The target is an acetyltransferase (GNAT) family protein from Sphingomonadaceae.

Target sequence: MEIRLAQPNEYKTIAAIWYESASLMDGGAPALDDPRTLLDRISIENGWCLNVAVVDGHIVGLLATIPEQGILDQLFVAPDAQRQGIGAALLDEAKRQLATGFTLRTPVTNAAGHRFYERHGLRVVEDTAHPITGAAVRCFGWKQ

Starting antibody Fv, numbered sequentially along each chain: VH: EVQLVESGGGLVQPGGSLRLSCAASGFTVDDYYMHWVRQAPGKGLEWVGWIDPNDGRTDYADSVKGRFTISADTSKNTAYLQMNSLRAEDTAVYYCARSYGYFNYWGQGTLVTVSS VL: DIQMTQSPSSLSASVGDRVTITCRASQDIFFFLAWYQQKPGKAPKLLIYSDDTLESGVPSRFSGSGSGTDFTLTISSLQPEDFATYYCQQYLNGRYTFGQGTKVEIK

The predicted pose of the binder on its target:
Amino acid sequence: MEIRLAQPNEYKTIAAIWYESASLMDGGAPALDDPRTLLDRISIENGWCLNVAVVDGHIVGLLATIPEQGILDQLFVAPDAQRQGIGAALLDEAKRQLATGFTLRTPVTNAAGHRFYERHGLRVVEDTAHPITGAAVRCFGWKQ
Amino acid sequence: EVQLVESGGGLVQPGGSLRLSCAASGFTVDDYYMHWVRQAPGKGLEWVGWIDPNDGRTDYADSVKGRFTISADTSKNTAYLQMNSLRAEDTAVYYCARSYGYFNYWGQGTLVTVSS
Amino acid sequence: DIQMTQSPSSLSASVGDRVTITCRASQDIFFFLAWYQQKPGKAPKLLIYSDDTLESGVPSRFSGSGSGTDFTLTISSLQPEDFATYYCQQYLNGRYTFGQGTKVEIK
């Protein structure tokens, strides 16, 4: 398994993984009705550090961080690769990049995500409304 | 290296049964959906079904649903296709494949001929 | 199930020709499309996934494009080893369907 920066010719594949994985998440995420919207975000997003996990020459996961803000923005693993420790490896990369600490938001309904983050040393900071969509989100924080 | 090797093909009469095997090496079948895809002589490709060997979930093409069963033995790193109530239109080369939604690894195929 | 329709069903071309094969989905499949090459007696070989991403080791003369329902495989300069049958395949919904194939023959 390799964790590395994404290349522009990989953005469609990254958007596909994001769409498929987010569509299976309990409660879903905004903008899941069309993966072309996700492709646009990847293509014009500034401030992101976008990494991929690669197994057998194929992308199986993505990690988007915003280092200037100390934010883990997106972490998704392909549905048929989730049992290979890829999520943990991507989260370890986020901890490496954001060694002073970081926060993330996830829907309050994302029970599997909550267990994953707690198991890997993140703690609930608050539950709040998303500042843009108004949806109920759980905020997690990590500090070394 | 990833390898998939099908076996068990042969000649069978209509209404008969046959079990195909797909022996995998270079990866653990538990970690992937395993697929069967078939191709009738001179015809195109047709997806047959998949299994998630980890929990046993399956799905099948409507053309084979109720007659074919996909299973896996993770201790032997092998997937199986049990074909029952075979018909002449089931005559095909049967491939197993591993996927990330698209099929990047295929076996060599095994021929099943259903005729009187 | 999502139907995939390829055009043409066959074509004749010479070495060096530009070849274009099209595939139409019965509904929007976004970019969940793959292309395969198959030679007689062999398993299919993946060429392209995510409508325009080349599989490792596939020559750069192959390219793909798509609009969500209409997809194109292009071979910019046909080589002797490219005479084969080509298939498109959708993978949007965990139920997979292939186009009927396009046979590319020597003229």

All structures and binding outcomes described here are computational predictions, and none has been measured.

In trial 1, heavy-chain Y100G and light-chain F30Y together increase predicted affinity over the starting design. Heavy-chain Y100 rests against target H58 and V60, whereas the glycine makes a backbone hydrogen bond to target D80. Removing the ring may let CDR-H3 settle against the D80 loop. In CDR-L1, light-chain Y30 keeps the phenylalanine's contacts with target D34, P35 and R36. Neither mutation can be credited alone, and both enter the current lead.

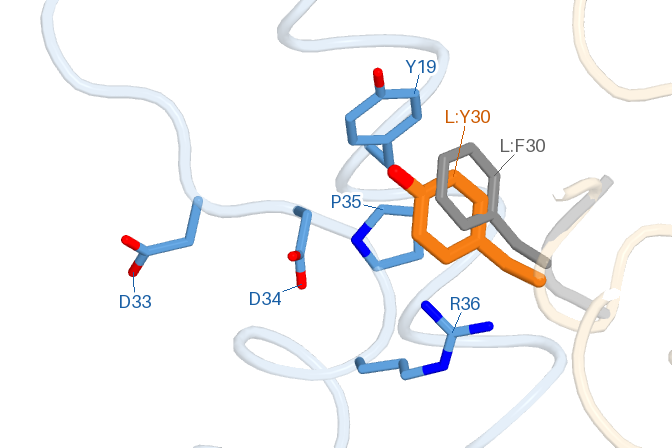
Light-chain F30Y is shown near target D34, P35 and R36, with the old side chain gray, the new one orange and target residues blue. Here and below, any dashes link polar atoms that lie close in one sampled model; a bond that most other predictions lack is treated as absent in the text.

In trial 2, the variant with heavy-chain Y33K and light-chain F31D shows much poorer predicted binding than the current lead. Heavy-chain Y33 ordinarily lies against target D80, and light-chain F31 against target K12, A15, A16, P35 and L39. The variant cannot be placed reliably, so its contacts are unknown, but an aspartate would plausibly be a poor fit for that largely nonpolar patch.

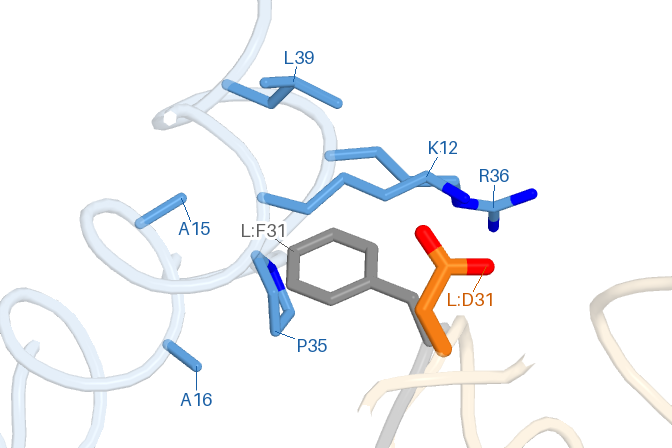
Light-chain F31D is shown with target K12, A15, A16, P35 and L39.

In trial 3, heavy-chain Y33I with light-chain D52W sharply reduces predicted binding. The isoleucine in CDR-H1 only grazes target D80. The tryptophan in CDR-L2 contacts target N9 and K12 but cannot reproduce the aspartate's salt bridge to K12, and the added surface apparently does not make up for these losses.

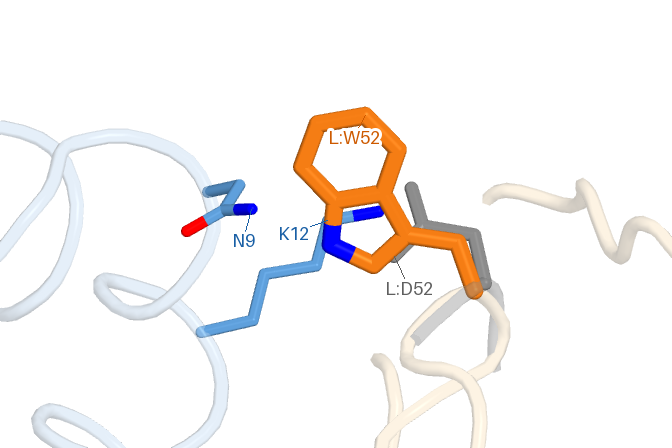
Light-chain D52W is shown with target N9 and K12.

In trial 4, if heavy-chain Y33S and light-chain E55G are made, the binder is expected to bind far worse. The serine retains little of the tyrosine's contact with target D80, and the glycine gives up the glutamate's hydrogen bond to target H58. Either truncation could be responsible.

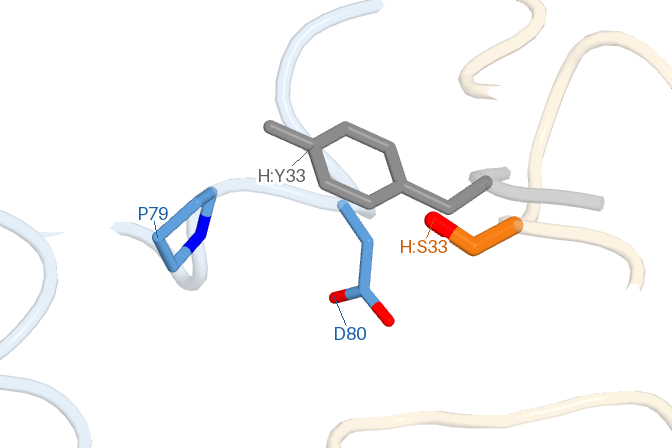
Heavy-chain Y33S is shown with target P79 and D80.

In trial 5, the binder carrying light-chain Y30W and F32I compares unfavorably with the current lead in the computation. The tryptophan touches the same target residues as the tyrosine. The isoleucine keeps target A16 and P35 but loses Y19 and E20, while neighboring light-chain F31 loses target A16. A shorter, branched side chain probably covers this helix less fully than a phenyl ring.

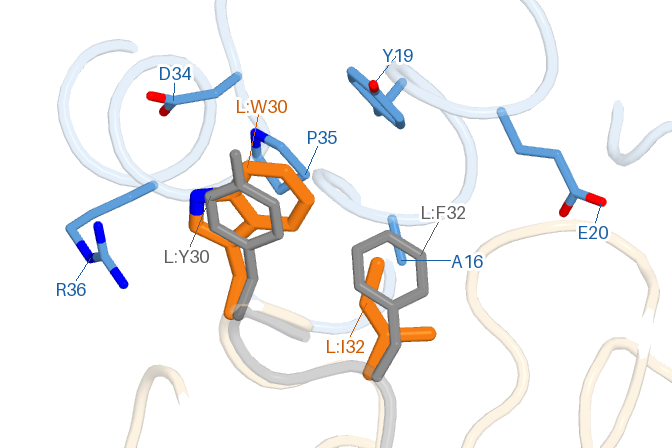
Light-chain Y30W and F32I are shown with target A16, Y19, E20 and D34 to R36.

In trial 6, as a result of heavy-chain Y105N and light-chain F31Y, predicted affinity falls steeply. The asparagine loses only a marginal contact with target D56. Light-chain Y31 gains a hydrogen bond to the backbone of target P35 but no longer contacts A15 or L39. As with aspartate here, a polar group may suit this patch poorly, although the heavy-chain mutation could also contribute.

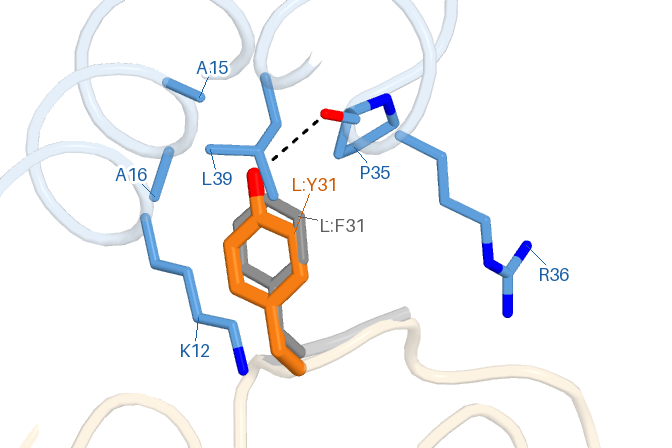
Light-chain F31Y is shown with target K12, A15, A16, P35 and L39.

In trial 7, the light-chain D52Q and T53Y variant shows much weaker modelled binding. Glutamine removes the charge that pairs with target K12, and tyrosine adds bulk where threonine only brushes target N9 and T13. No reliable binding arrangement emerges, so the contacts cannot identify the cause.

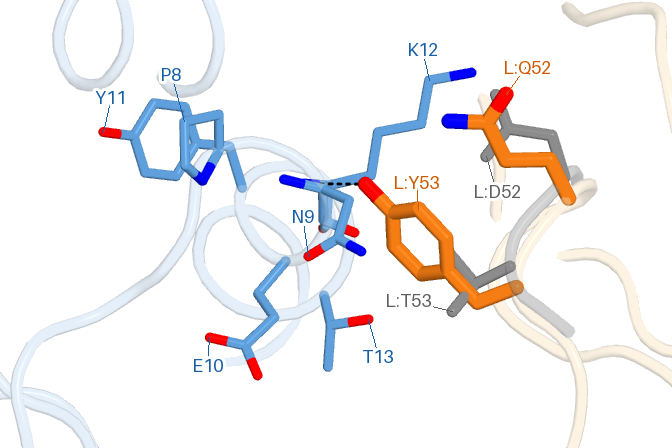
Light-chain D52Q and T53Y are shown with target residues P8 to T13.

In trial 8, light-chain D28N combined with D52S greatly reduces predicted binding. The aspartates form salt bridges with target R36 and K12, respectively. The asparagine makes no persistent contact and the serine scarcely reaches K12, suggesting that neutral polar groups cannot stand in for both charges.

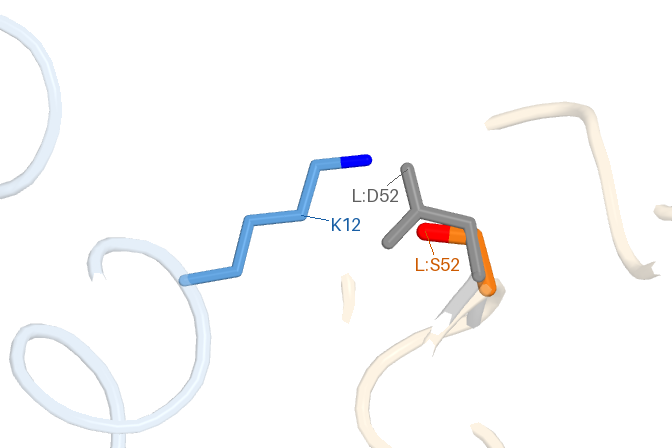
Light-chain D52S is shown with target K12.

In trial 9, if heavy-chain Y33W and G101S are made, the binder is expected to bind better. The tryptophan extends the tyrosine's contact from target D80 to P79 and adds a backbone-to-backbone hydrogen bond with D80. Heavy-chain position 101, previously in faint contact, makes a backbone hydrogen bond to D80 as heavy-chain G100 loses its own, and heavy-chain S99 also bonds to D80. Fuller engagement of this loop may explain the gain, and both mutations join the current lead.

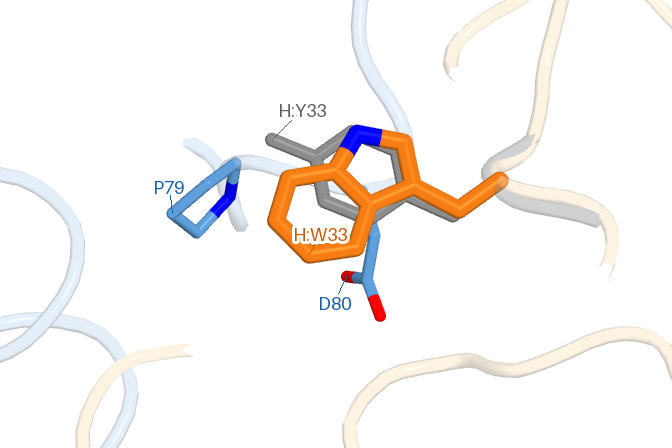
Heavy-chain Y33W is shown with target P79 and D80.

In trial 10, the binder carrying light-chain Y49K and D52E is computed to compare very unfavorably with the current lead. The glutamate preserves the salt bridge to target K12. At framework position 49, however, the tyrosine lies against target T13 and H58, whereas the lysine only skims H58. Loss of the ring is the more visible change, though a cost from the longer acid is not excluded.

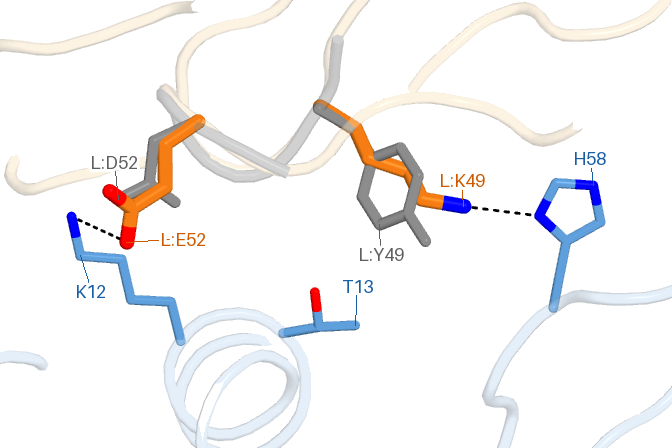
Light-chain Y49K and D52E are shown with target K12, T13 and H58.

In trial 11, with heavy-chain D31Y and Y32R, predicted affinity roughly holds. Heavy-chain Y31 makes a backbone hydrogen bond to target Q84, which the aspartate simply touches. The arginine keeps target A81 and trades Q84 for a salt bridge with D80. Heavy-chain T28 and V29 gain target D56 and V55, but heavy-chain N54 loses target R83 and heavy-chain R98 loses its salt bridge to D56. These changes seem to cancel, and the current lead is retained.

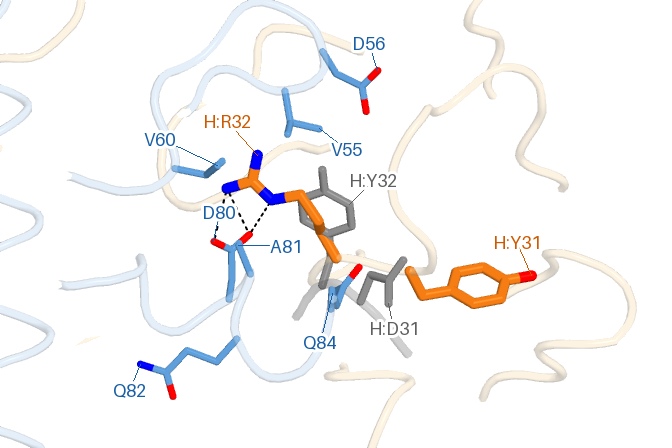
Heavy-chain D31Y and Y32R are shown with target V55, D56, D80, A81 and Q84.

In trial 12, the light-chain Y30K and Y49S variant shows far poorer predicted binding. The lysine keeps target D34 and P35 but loses R36, whose like charge may repel it. The serine holds neither target T13 nor H58, and light-chain S50 loses its hydrogen bond to T13. Both replacements of light-chain Y49 thus accompany large losses, consistent with a role for its ring.

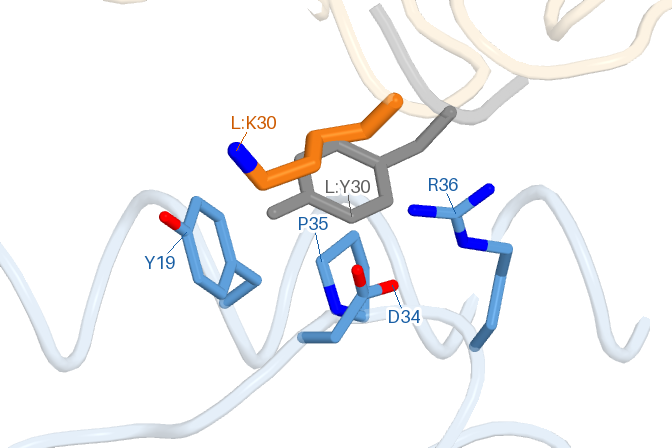
Light-chain Y30K is shown with target D34, P35 and R36.

In trial 13, heavy-chain Y32W with light-chain G94R boosts predicted binding. The tryptophan gives up the tyrosine's hydrogen bond to target Q84 but still contacts A81 and Q84, and it now reaches V55 and V60, nonpolar strand residues suited to a broad ring. In CDR-L3, the arginine meets target L24, where glycine has no lasting contact. Either addition may help, and both enter the current lead.

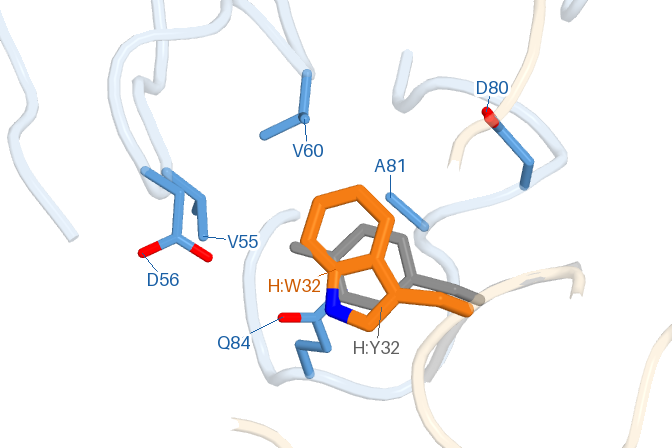
Heavy-chain Y32W is shown with target V55, V60, A81 and Q84.

In trial 14, if heavy-chain N54D and N104T are made, the binder is expected to bind about equally well. The aspartate in CDR-H2 adds a salt bridge to the existing contact with target R83, while the threonine still touches target H58 but loses the hydrogen bond to it. The effects may offset each other, and neither mutation is kept.

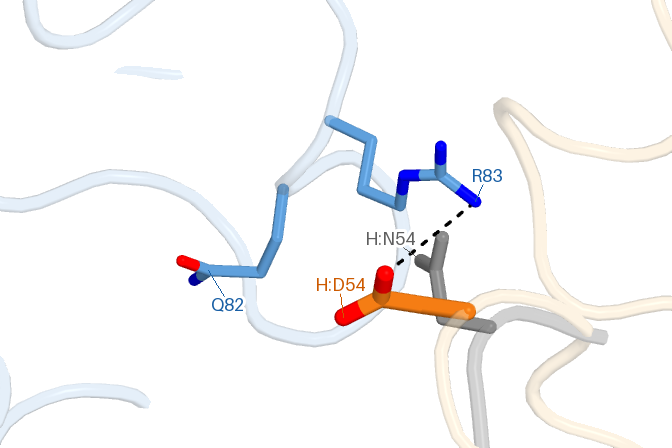
Heavy-chain N54D is shown with target Q82 and R83.

The best design overall is that of trial 13, which has a confidently modelled interface and is predicted to bind far better than the start. It carries heavy-chain Y32W, Y33W, Y100G and G101S with light-chain F30Y and G94R.

Final sequence: VH: EVQLVESGGGLVQPGGSLRLSCAASGFTVDDWWMHWVRQAPGKGLEWVGWIDPNDGRTDYADSVKGRFTISADTSKNTAYLQMNSLRAEDTAVYYCARSGSYFNYWGQGTLVTVSS VL: DIQMTQSPSSLSASVGDRVTITCRASQDIYFFLAWYQQKPGKAPKLLIYSDDTLESGVPSRFSGSGSGTDFTLTISSLQPEDFATYYCQQYLNRRYTFGQGTKVEIK

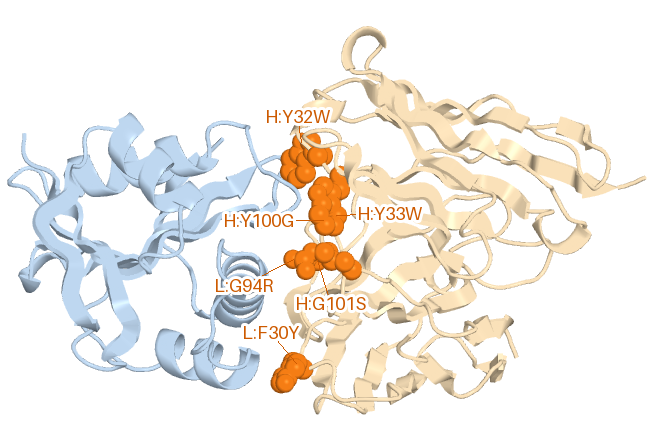
The final complex is shown with the target pale blue, the binder pale orange and side chains that differ from the start as orange spheres.

Because every trial pairs two mutations, preferences at single positions remain inferences. On the heavy-chain side, the predictions favor tryptophans at 32 and 33, covering target V55, V60 and the loop around D80, and small residues at 100 and 101 whose backbone can bond to D80. Target H58 is held by heavy-chain Y102 and N104 and light-chain Y49 and E55. Against the target helices, the predictions favor light-chain tyrosine at 30 and phenylalanines at 31 and 32, acids at 28, 51 and 52 facing target R36 and K12, and possibly arginine at 94 beside target L24.

The predictions disfavor smaller or nonaromatic residues at heavy-chain 33 and light-chain 32 and 49, polar groups at light-chain 31, lysine at light-chain 30 and removal of the light-chain acids. No tested replacement of light-chain D52 is favored, and new salt bridges bring no predicted gain when other contacts are lost with them.